A tryptophan in a loop was the most distinctive residue of the site studied here. It lay beside a proline on the target, a glyoxalase (the sequence may represent just one domain), and nearby strands offered a lysine, an arginine and a leucine. The binder was a 90-residue miniprotein. All structures and all effects on binding were computed, and none was measured.

Target sequence: MPDHRVTAILPCHDLDRSQAFYERIGLVLDSDYGDYRILSDGRGWHLHLRAQDMSKLQAPHNPFGLYLYVEDVDAVADRVREAIIEPGAPHLKPWGTYEFAVSDPDGVLVRVGRVAQ

Starting binder: GVLIQAQSPSPDIDYYEVFKEDPENPGALVMIFAILREGDEYTLYAGDEAVEITREEYQELLDAAEEAAETGSEEAIDALEALVDRYANR

Modelled complex:
């Protein structure tokens, strides 16, 4: 079967703020085309950031959400502790994930987690 | 307005999270509260508090959140936050 891939193209008000945010989660800049940037985690995940007027799409109107499966949820949480929007997170959800949530600068709800044993 | 996210992984579990635009970081989200039903037990999560609430209080919070989401009015959001504060700080 062919190897299919998908990535999000996130509209961003300020590419520098958005890049800095996702770099704290663990992505790095892969390519910069001016008003369009590609980040990656070095393990196959890519995220595209596109500069755009966000005046009518930021919180709570941004329809994007991301779930990032990572091996070490606590390590990522420590890097972004001040941005975690769930008090006391990371924690186990009733449905069996160990996760936390952050908001990116444009109101994208980003969850970072793993399936708990 | 507000953003409401719901998870219902089984008949015994409902979980709602309610967010608004962060007044300290325009464009970003901040959580107002979450509520959890586990069978006949109901919990409000607000700030650092986890408070046991009644079924009637749980439904009142959910209704107020839905009103804030539907209308988008600051009055509805203020009423919701006042209700959360009342139940979280008793």
């Amino acid at each position: 079967m062919p190897d299919h891939r998908v990535t999000a193209i996130l509209p961003c008000h300020d590419l520098d703020r958005s890049q800095a945010f996702y770099e704290r989660i663990g992505l790095v800049l892969d390519s910069d085309y001016g008003d369009y940037r590609i980040l990656s985690d070095g393990r196959g995940w890519h995220l595209h950031l596109r500069a755009q007027d966000m005046s009518k799409l930021q919180a709570p109107h941004n329809p994007f959400g991301l779930y990032l499966y990572v091996e070490d949820v606590d390590a990522v949480a420590d890097r972004v502790r001040e941005a975690i929007i769930e008090p006391g997170a990371p924690h186990l959800k009733p449905w069996g994930t160990y996760e936390f949530a952050v908001s990116d600068p444009d109101g994208v709800l980003v969850r970072v987690g793993r399936v708990a044993q | 307005g507000v953003l409401i996210q719901a998870q219902s992984p089984s008949p015994d579990i409902d979980y709602y999270e309610v967010f608004k635009e962060d007044p300290e970081n325009p464009g970003a989200l901040v959580m107002i509260f979450a509520i959890l039903r586990e069978g006949d037990e109901y919990t409000l999560y607000a700030g650092d508090e986890a408070v046991e609430i009644t079924r009637e209080e749980y439904q009142e919070l959910l209704d107020a959140a839905e009103e804030a989401a539907e209308t988008g009015s600051e009055e509805a959001i203020d009423a919701l936050e006042a209700l959360v504060d009342r139940y979280a700080n008793r």

In the starting model, binder Gln7, Pro9 and Tyr15 gathered around that tryptophan, target Trp95. Binder Glu17 formed salt bridges with target Lys93 and Arg111, while binder Phe19 and Leu29 lay against target Leu109. A script chose the replacements, making each set on the current lead, initially the starting binder.

The first step put p.Gln5Asp/p.Met31Tyr on the binder, and predicted binding went up relative to the start. In the first strand, Gln5 had hydrogen-bonded to target Arg111; Asp5 formed a salt bridge with it and also touched target Leu109. In the third strand, Tyr31 kept the methionine's contact with target Glu86 and reached Pro87. Charge pairing and ring stacking on proline were both plausible benefits, though their shares could not be separated. This variant became the current lead.

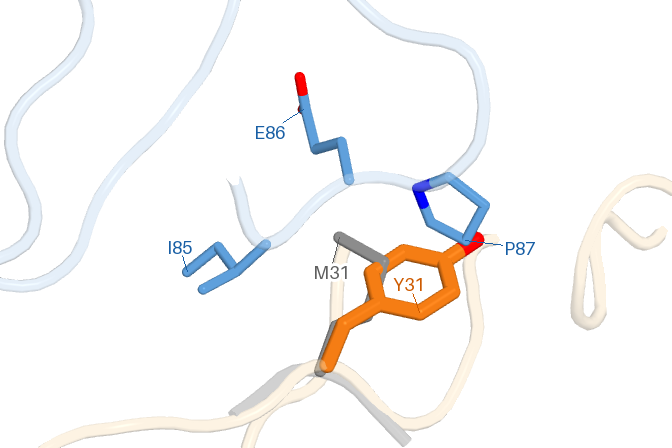
The p.Met31Tyr replacement beside target Ile85, Glu86 and Pro87, with the old side chain gray, the new one orange and target residues blue. The close-ups each come from a single predicted structure, whose polar contacts are dashed; the text goes by what most predictions agree on, which may be fewer bonds.

Next came p.Gly1Val/p.Gly27Leu/p.Glu38Lys, and the computed verdict was a severely impaired binder. No reliable complex emerged. Binder Gly1 and Glu38 had made little or no contact, but the backbone of loop residue Gly27 had hydrogen-bonded to the backbones of target Ala59 and Gly107. Adding a side chain may have disturbed that close approach.

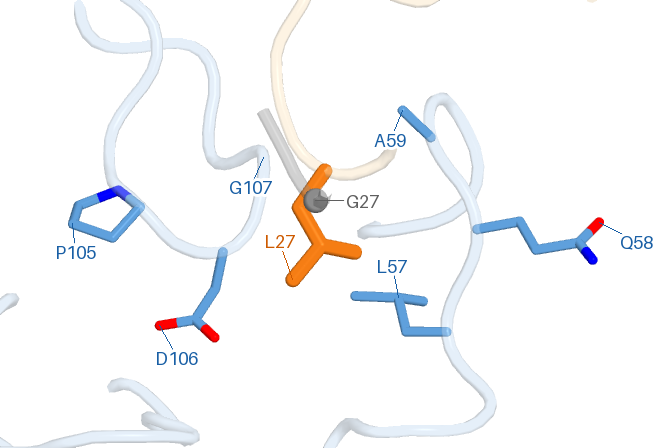
The p.Gly27Leu replacement near target Ala59, Asp106 and Gly107.

With p.Gln7Glu/p.Ala28Met/p.Leu36Gln, predicted affinity increased over the current lead. Binder Ala28 had only grazed the target, whereas Met28 settled against Ser103, Asp104 and Pro105, suggesting that a long, flexible side chain suited this surface. Glu7 stayed on target Trp95, and Gln36 largely gave up the leucine's contact with target Pro94. Meanwhile, binder Tyr15 reached Pro94 and binder Asp48 hydrogen-bonded to the backbone of target Gly88. All three replacements were carried forward.

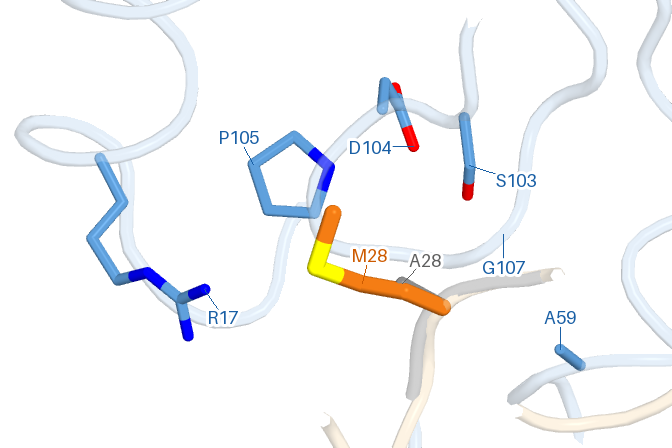
The p.Ala28Met replacement near target Ser103, Asp104 and Pro105.

Applying p.Leu3Ser/p.Tyr31Phe yielded a much looser binder in the model. Ser3 rested on target Pro60, which the leucine had only brushed, along with Leu109. Phe31 kept target Pro87 but lost Glu86, and binder Gly27 lost its hydrogen bond to target Ala59. The tyrosine hydroxyl may have mattered beside the acidic Glu86, or the smaller residue at position 3 may have let the binder shift.

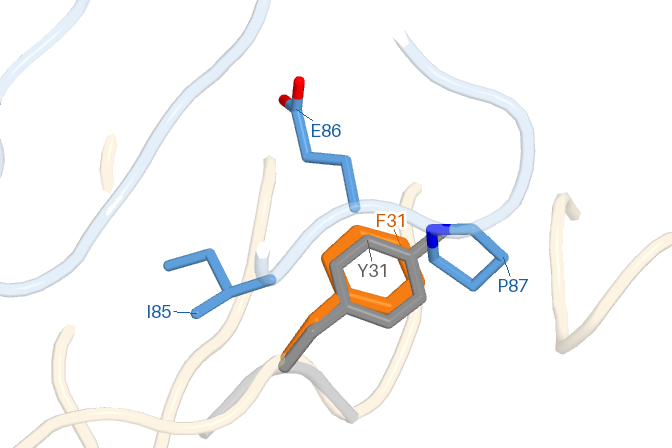
The p.Tyr31Phe replacement beside target Ile85, Glu86 and Pro87.

The following step made p.Gly27Gln/p.Met28Ile/p.Gly47Asn, and predicted binding fell far below the current lead. The binder could not be placed with confidence. Gly47 had hardly met target Pro87, so suspicion fell mainly on the other loop, where Gly27 had supplied backbone hydrogen bonds and Met28 had covered target Ser103 to Pro105. Branched isoleucine was probably a poor stand-in for methionine's reach.

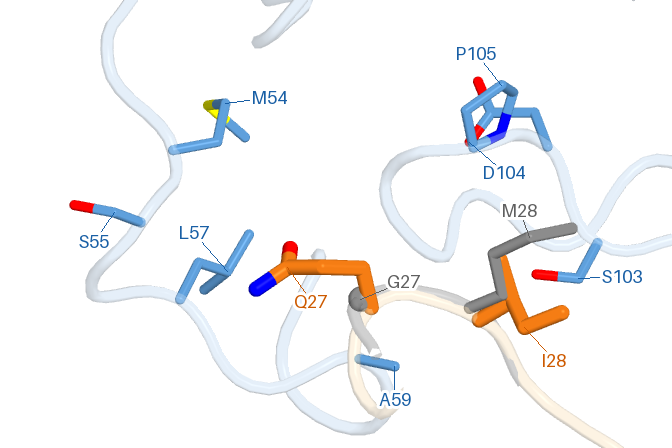
The p.Gly27Gln/p.Met28Ile replacements near target Ala59, Ser103, Asp104 and Pro105.

For p.Leu3Val/p.Met28Ala, the prediction was a badly impaired binder, with no trustworthy bound arrangement. Alanine was too short to cover the same stretch of target as Met28. Yet earlier designs had docked with Ala28, so that loss seemed an incomplete explanation. Leu3, despite its faint contacts, may have helped support the binder's sheet.

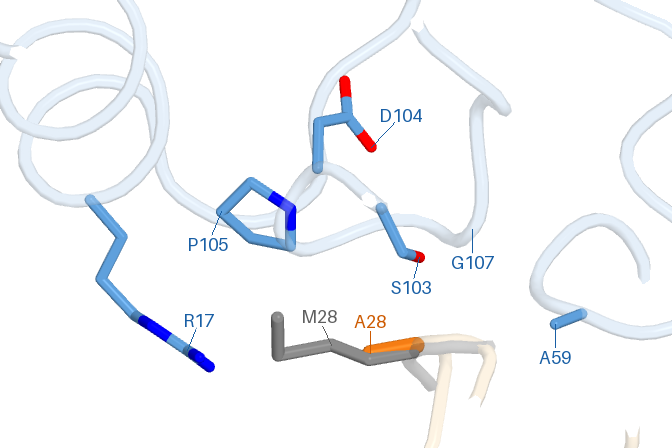
The p.Met28Ala replacement near target Ser103, Asp104 and Pro105.

In the p.Gly27Trp/p.Gln36Phe/p.Asp48Tyr variant, expected affinity decreased sharply, and the docking was again unresolved. Aromatic rings replaced the backbone-bonding Gly27, the Gln36 at the edge of target Pro94, and the Asp48 that had bonded to target Gly88. Crowding at position 27 or loss of the aspartate's hydrogen bond could each have contributed.

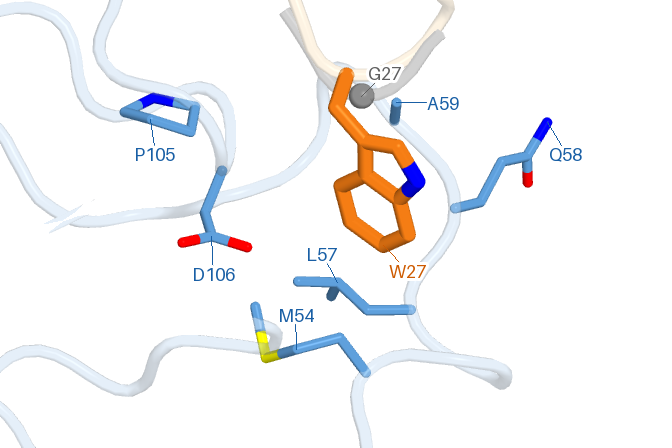
The p.Gly27Trp replacement near target Gln58, Ala59 and Pro105.

Introducing p.Met28Leu/p.Leu29Ile/p.Gly47Pro gave a binder predicted to be looser than the current lead. Of the methionine's target partners, Leu28 retained only Pro105. Ile29 kept the hydrogen bond to the backbone of target Ser103 but traded Ala59 and Gly107 for packing against Ile85 and Ser103. Pro47, like the glycine, scarcely touched the target. Binder Tyr15, Gly27 and Asp48 also lost their links to target Lys93, Ala59 and Gly88, respectively. Even conservative hydrophobic swaps, together with a stiffer loop, apparently shifted the wider fit.

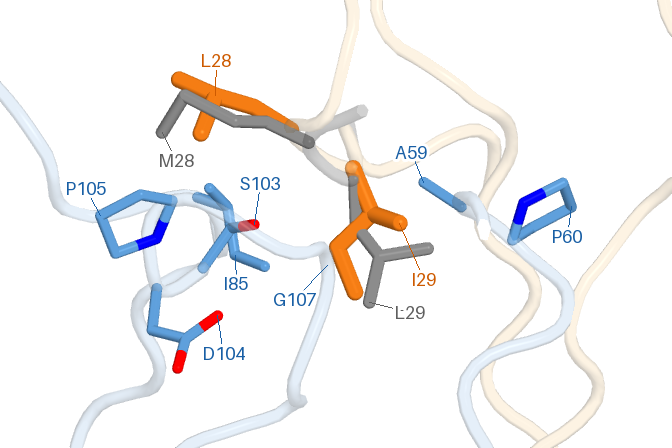
The p.Met28Leu/p.Leu29Ile replacements near target Ala59, Ile85, Ser103 and Pro105.

With p.Phe19Arg/p.Glu21Arg/p.Gly47Ala on the binder, computed binding dropped steeply, leaving no dependable model of the complex. In the second strand, Phe19 had covered target Ile85 and Leu109, and Glu21 had leaned on target Ala59; Gly47 was peripheral. Arginine at position 19 would have brought a charge onto a nonpolar patch near target Arg111, a likely but unisolated cause.

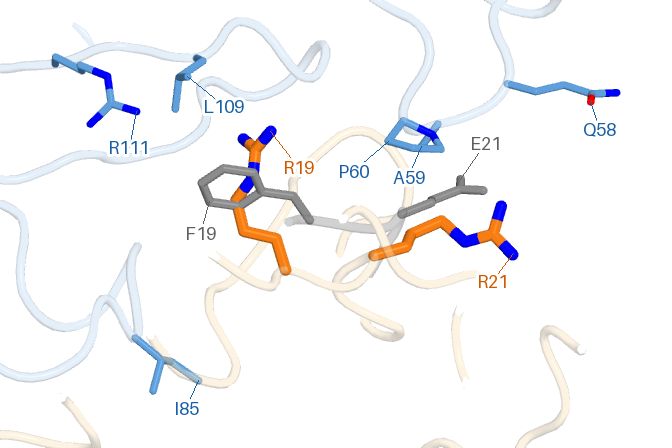
The p.Phe19Arg/p.Glu21Arg replacements near target Ala59, Ile85, Leu109 and Arg111.

The next variant carried p.Val30Lys/p.Glu41Lys/p.Glu56Asp, and the computed verdict was an improved binder. None of these positions, in the third strand, fourth strand and first helix, touched the target steadily before or after. Binder Leu29 gained packing against target Ser103, but the contacts did not really explain the improvement. This variant became the current lead.

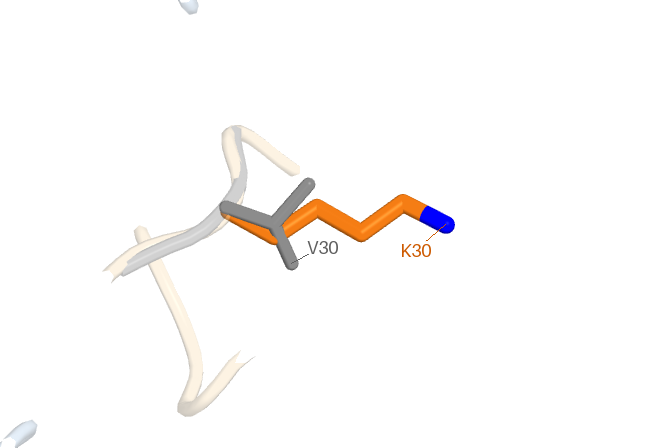
The p.Val30Lys replacement, with no target residue close enough to be drawn.

For p.Phe33Met/p.Thr71Ser, predicted affinity roughly matched the current lead, which was retained. Binder position 33 lay in the third strand and position 71 in the first helix. Neither had a lasting target partner with either side chain, which fitted the neutral result.

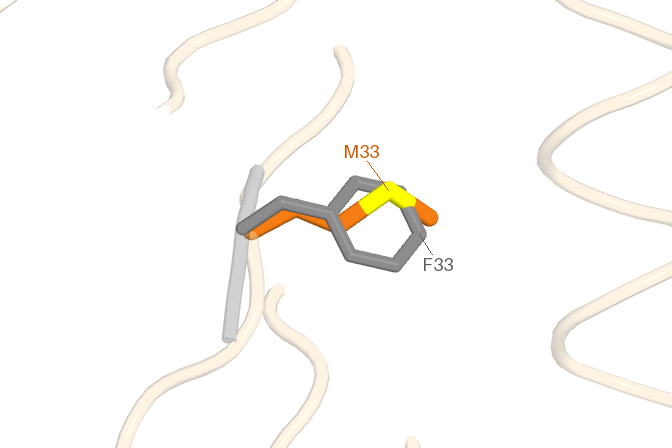
The p.Phe33Met replacement, with no target residue near enough to show.

Applying p.Phe33Met/p.Glu38Ile/p.Ala50Glu yielded an approximately equivalent binder in the model. Ile38 just reached target Pro94, where the glutamate had made no steady contact, while positions 33 and 50 stayed off the interface. So glancing a touch evidently added little, and the current lead stood.

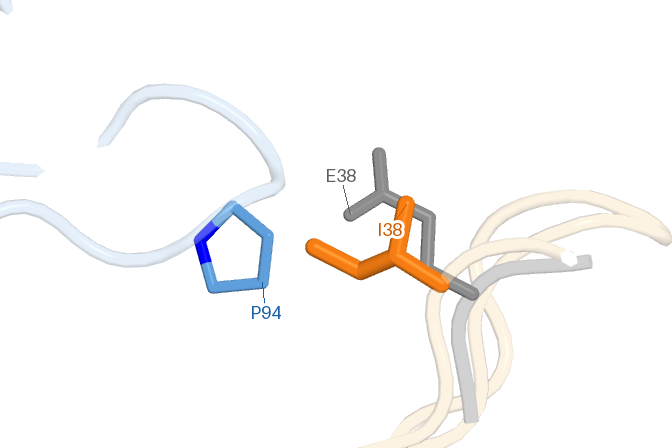
The p.Glu38Ile replacement near target Pro94.

With p.Tyr15His/p.Leu29Met/p.Tyr31Asn, predicted binding went far down, and no convincing complex was found. Binder Tyr15 had spanned target Lys93, Pro94 and Trp95, Leu29 had nestled among target Ala59, Ser103, Gly107 and Leu109, and Tyr31 had covered target Glu86 and Pro87. Shrinking both tyrosines and reshaping the leucine probably weakened several patches at once.

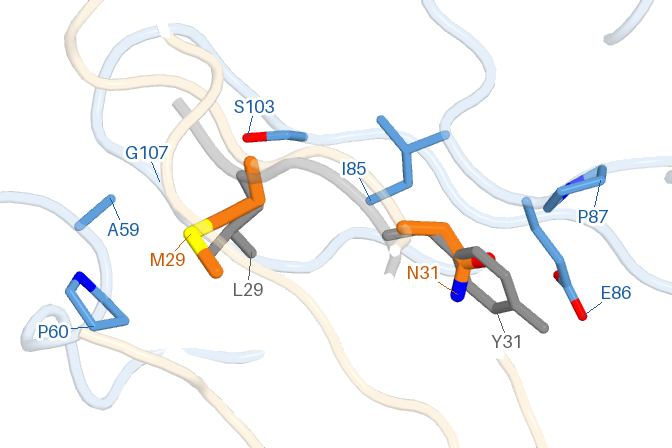
The p.Leu29Met/p.Tyr31Asn replacements near target Ala59, Glu86, Pro87 and Ser103.

The p.Pro9Ala/p.Glu17Asp/p.Gly27Leu variant was computed to be a greatly impaired binder. Ala9 still met target Trp95, and Asp17 kept the salt bridges to target Lys93 and Arg111 but no longer packed against Glu86. Leu27 found target His13 and Asp106 and remained bonded to Gly107. However, it lost the hydrogen bond to target Ala59, and binder Leu29 left Ala59 too. A side chain at position 27 could thus be accommodated, but seemingly at the cost of the close fit to Ala59.

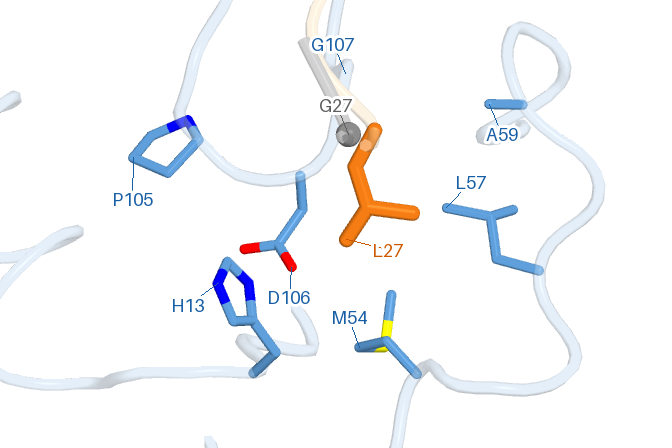
The p.Gly27Leu replacement near target His13, Ala59, Asp106 and Gly107.

With p.Glu38Ile/p.Ala50Glu/p.Thr71Ser, expected affinity was about level with the current lead, and the variant was not adopted. Ile38 again skimmed target Pro94, while Glu50, in the fifth strand, and Ser71 stayed clear of the target, like their predecessors. Regrouping these peripheral replacements revealed no benefit.

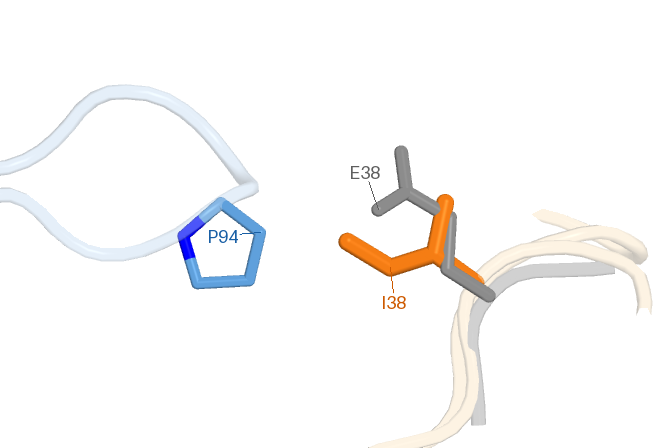
The p.Glu38Ile replacement beside target Pro94.

Applying p.Leu3Phe/p.Glu17Arg/p.Gly27Asp produced a far looser binder by prediction, with no credible docking. Binder Glu17 had paired with target Lys93 and Arg111, so arginine there would be expected to turn attraction into repulsion. The simultaneous loss of Gly27 and the added bulk at position 3 prevented blaming the charge reversal alone.

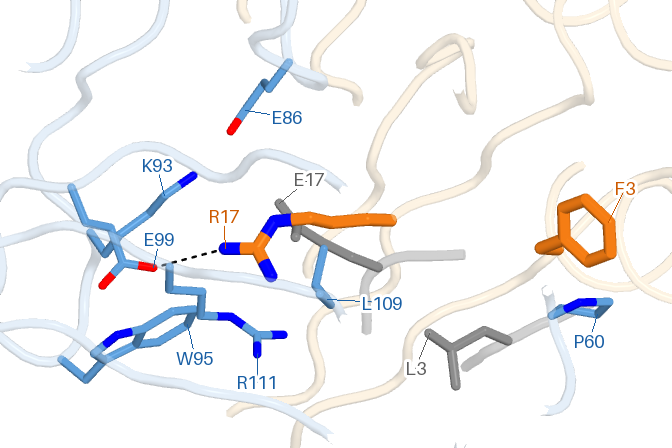
The p.Leu3Phe/p.Glu17Arg replacements near target Pro60, Glu86, Lys93 and Arg111.

With p.Glu7Gln/p.Glu17Asp/p.Lys41Glu on the binder, predicted binding went down relative to the current lead. Gln7 remained on target Trp95, and position 41 remained away from the target. Asp17 held target Arg111 but lost the salt bridge to Lys93 and the packing on Glu86, while binder Tyr15 switched from packing against Lys93 to hydrogen-bonding with it. Aspartate had reached both positive partners in an earlier step, so its shorter chain may have made that pairing less dependable. The reversions at positions 7 and 41 could also have contributed.

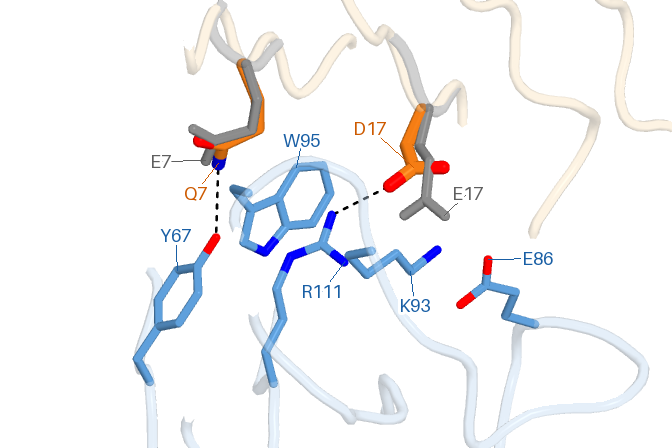
The p.Glu7Gln/p.Glu17Asp replacements near target Glu86, Lys93, Trp95 and Arg111.

The best design overall combined p.Gln5Asp/p.Met31Tyr, p.Gln7Glu/p.Ala28Met/p.Leu36Gln and p.Val30Lys/p.Glu41Lys/p.Glu56Asp. It was predicted to bind far better than the starting design, with a confidently modelled interface.

Final binder: GVLIDAESPSPDIDYYEVFKEDPENPGMLKYIFAIQREGDKYTLYAGDEAVEITRDEYQELLDAAEEAAETGSEEAIDALEALVDRYANR

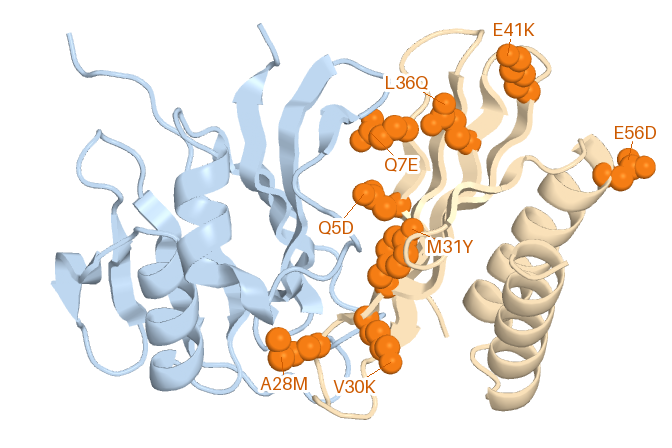
The whole final complex, with the target pale blue, the binder pale orange and side chains that differ from the start shown as orange spheres.

Because replacements always came in groups, the preferences at single positions remained inferences. The predictions favored acidic side chains facing target Arg111 and Lys93: aspartate at binder position 5 and glutamate at 17, despite the nearby like charge of target Glu86. They favored tyrosine at 15, supported by Glu7, Pro9, Ile13 and Gln36, around target Pro94 and Trp95, and another tyrosine at 31 over target Glu86 and Pro87. The nonpolar patch at target Ile85 and Leu109 suited phenylalanine at 19, with leucine at 29 alongside. In the binder loop leading into that leucine, glycine at 27 allowed backbone bonding to target Ala59 and Gly107, and methionine at 28 reached across target Ser103 to Pro105.

The predictions disfavored variants with any of the side chains tried at binder position 27, arginine at 17 or 19, aspartate at 17, or substitutes for Leu3, Tyr15, Met28, Leu29 or Tyr31. The changes tried at positions 33, 50 and 71, and isoleucine at 38, were tolerated but brought no clear predicted gain.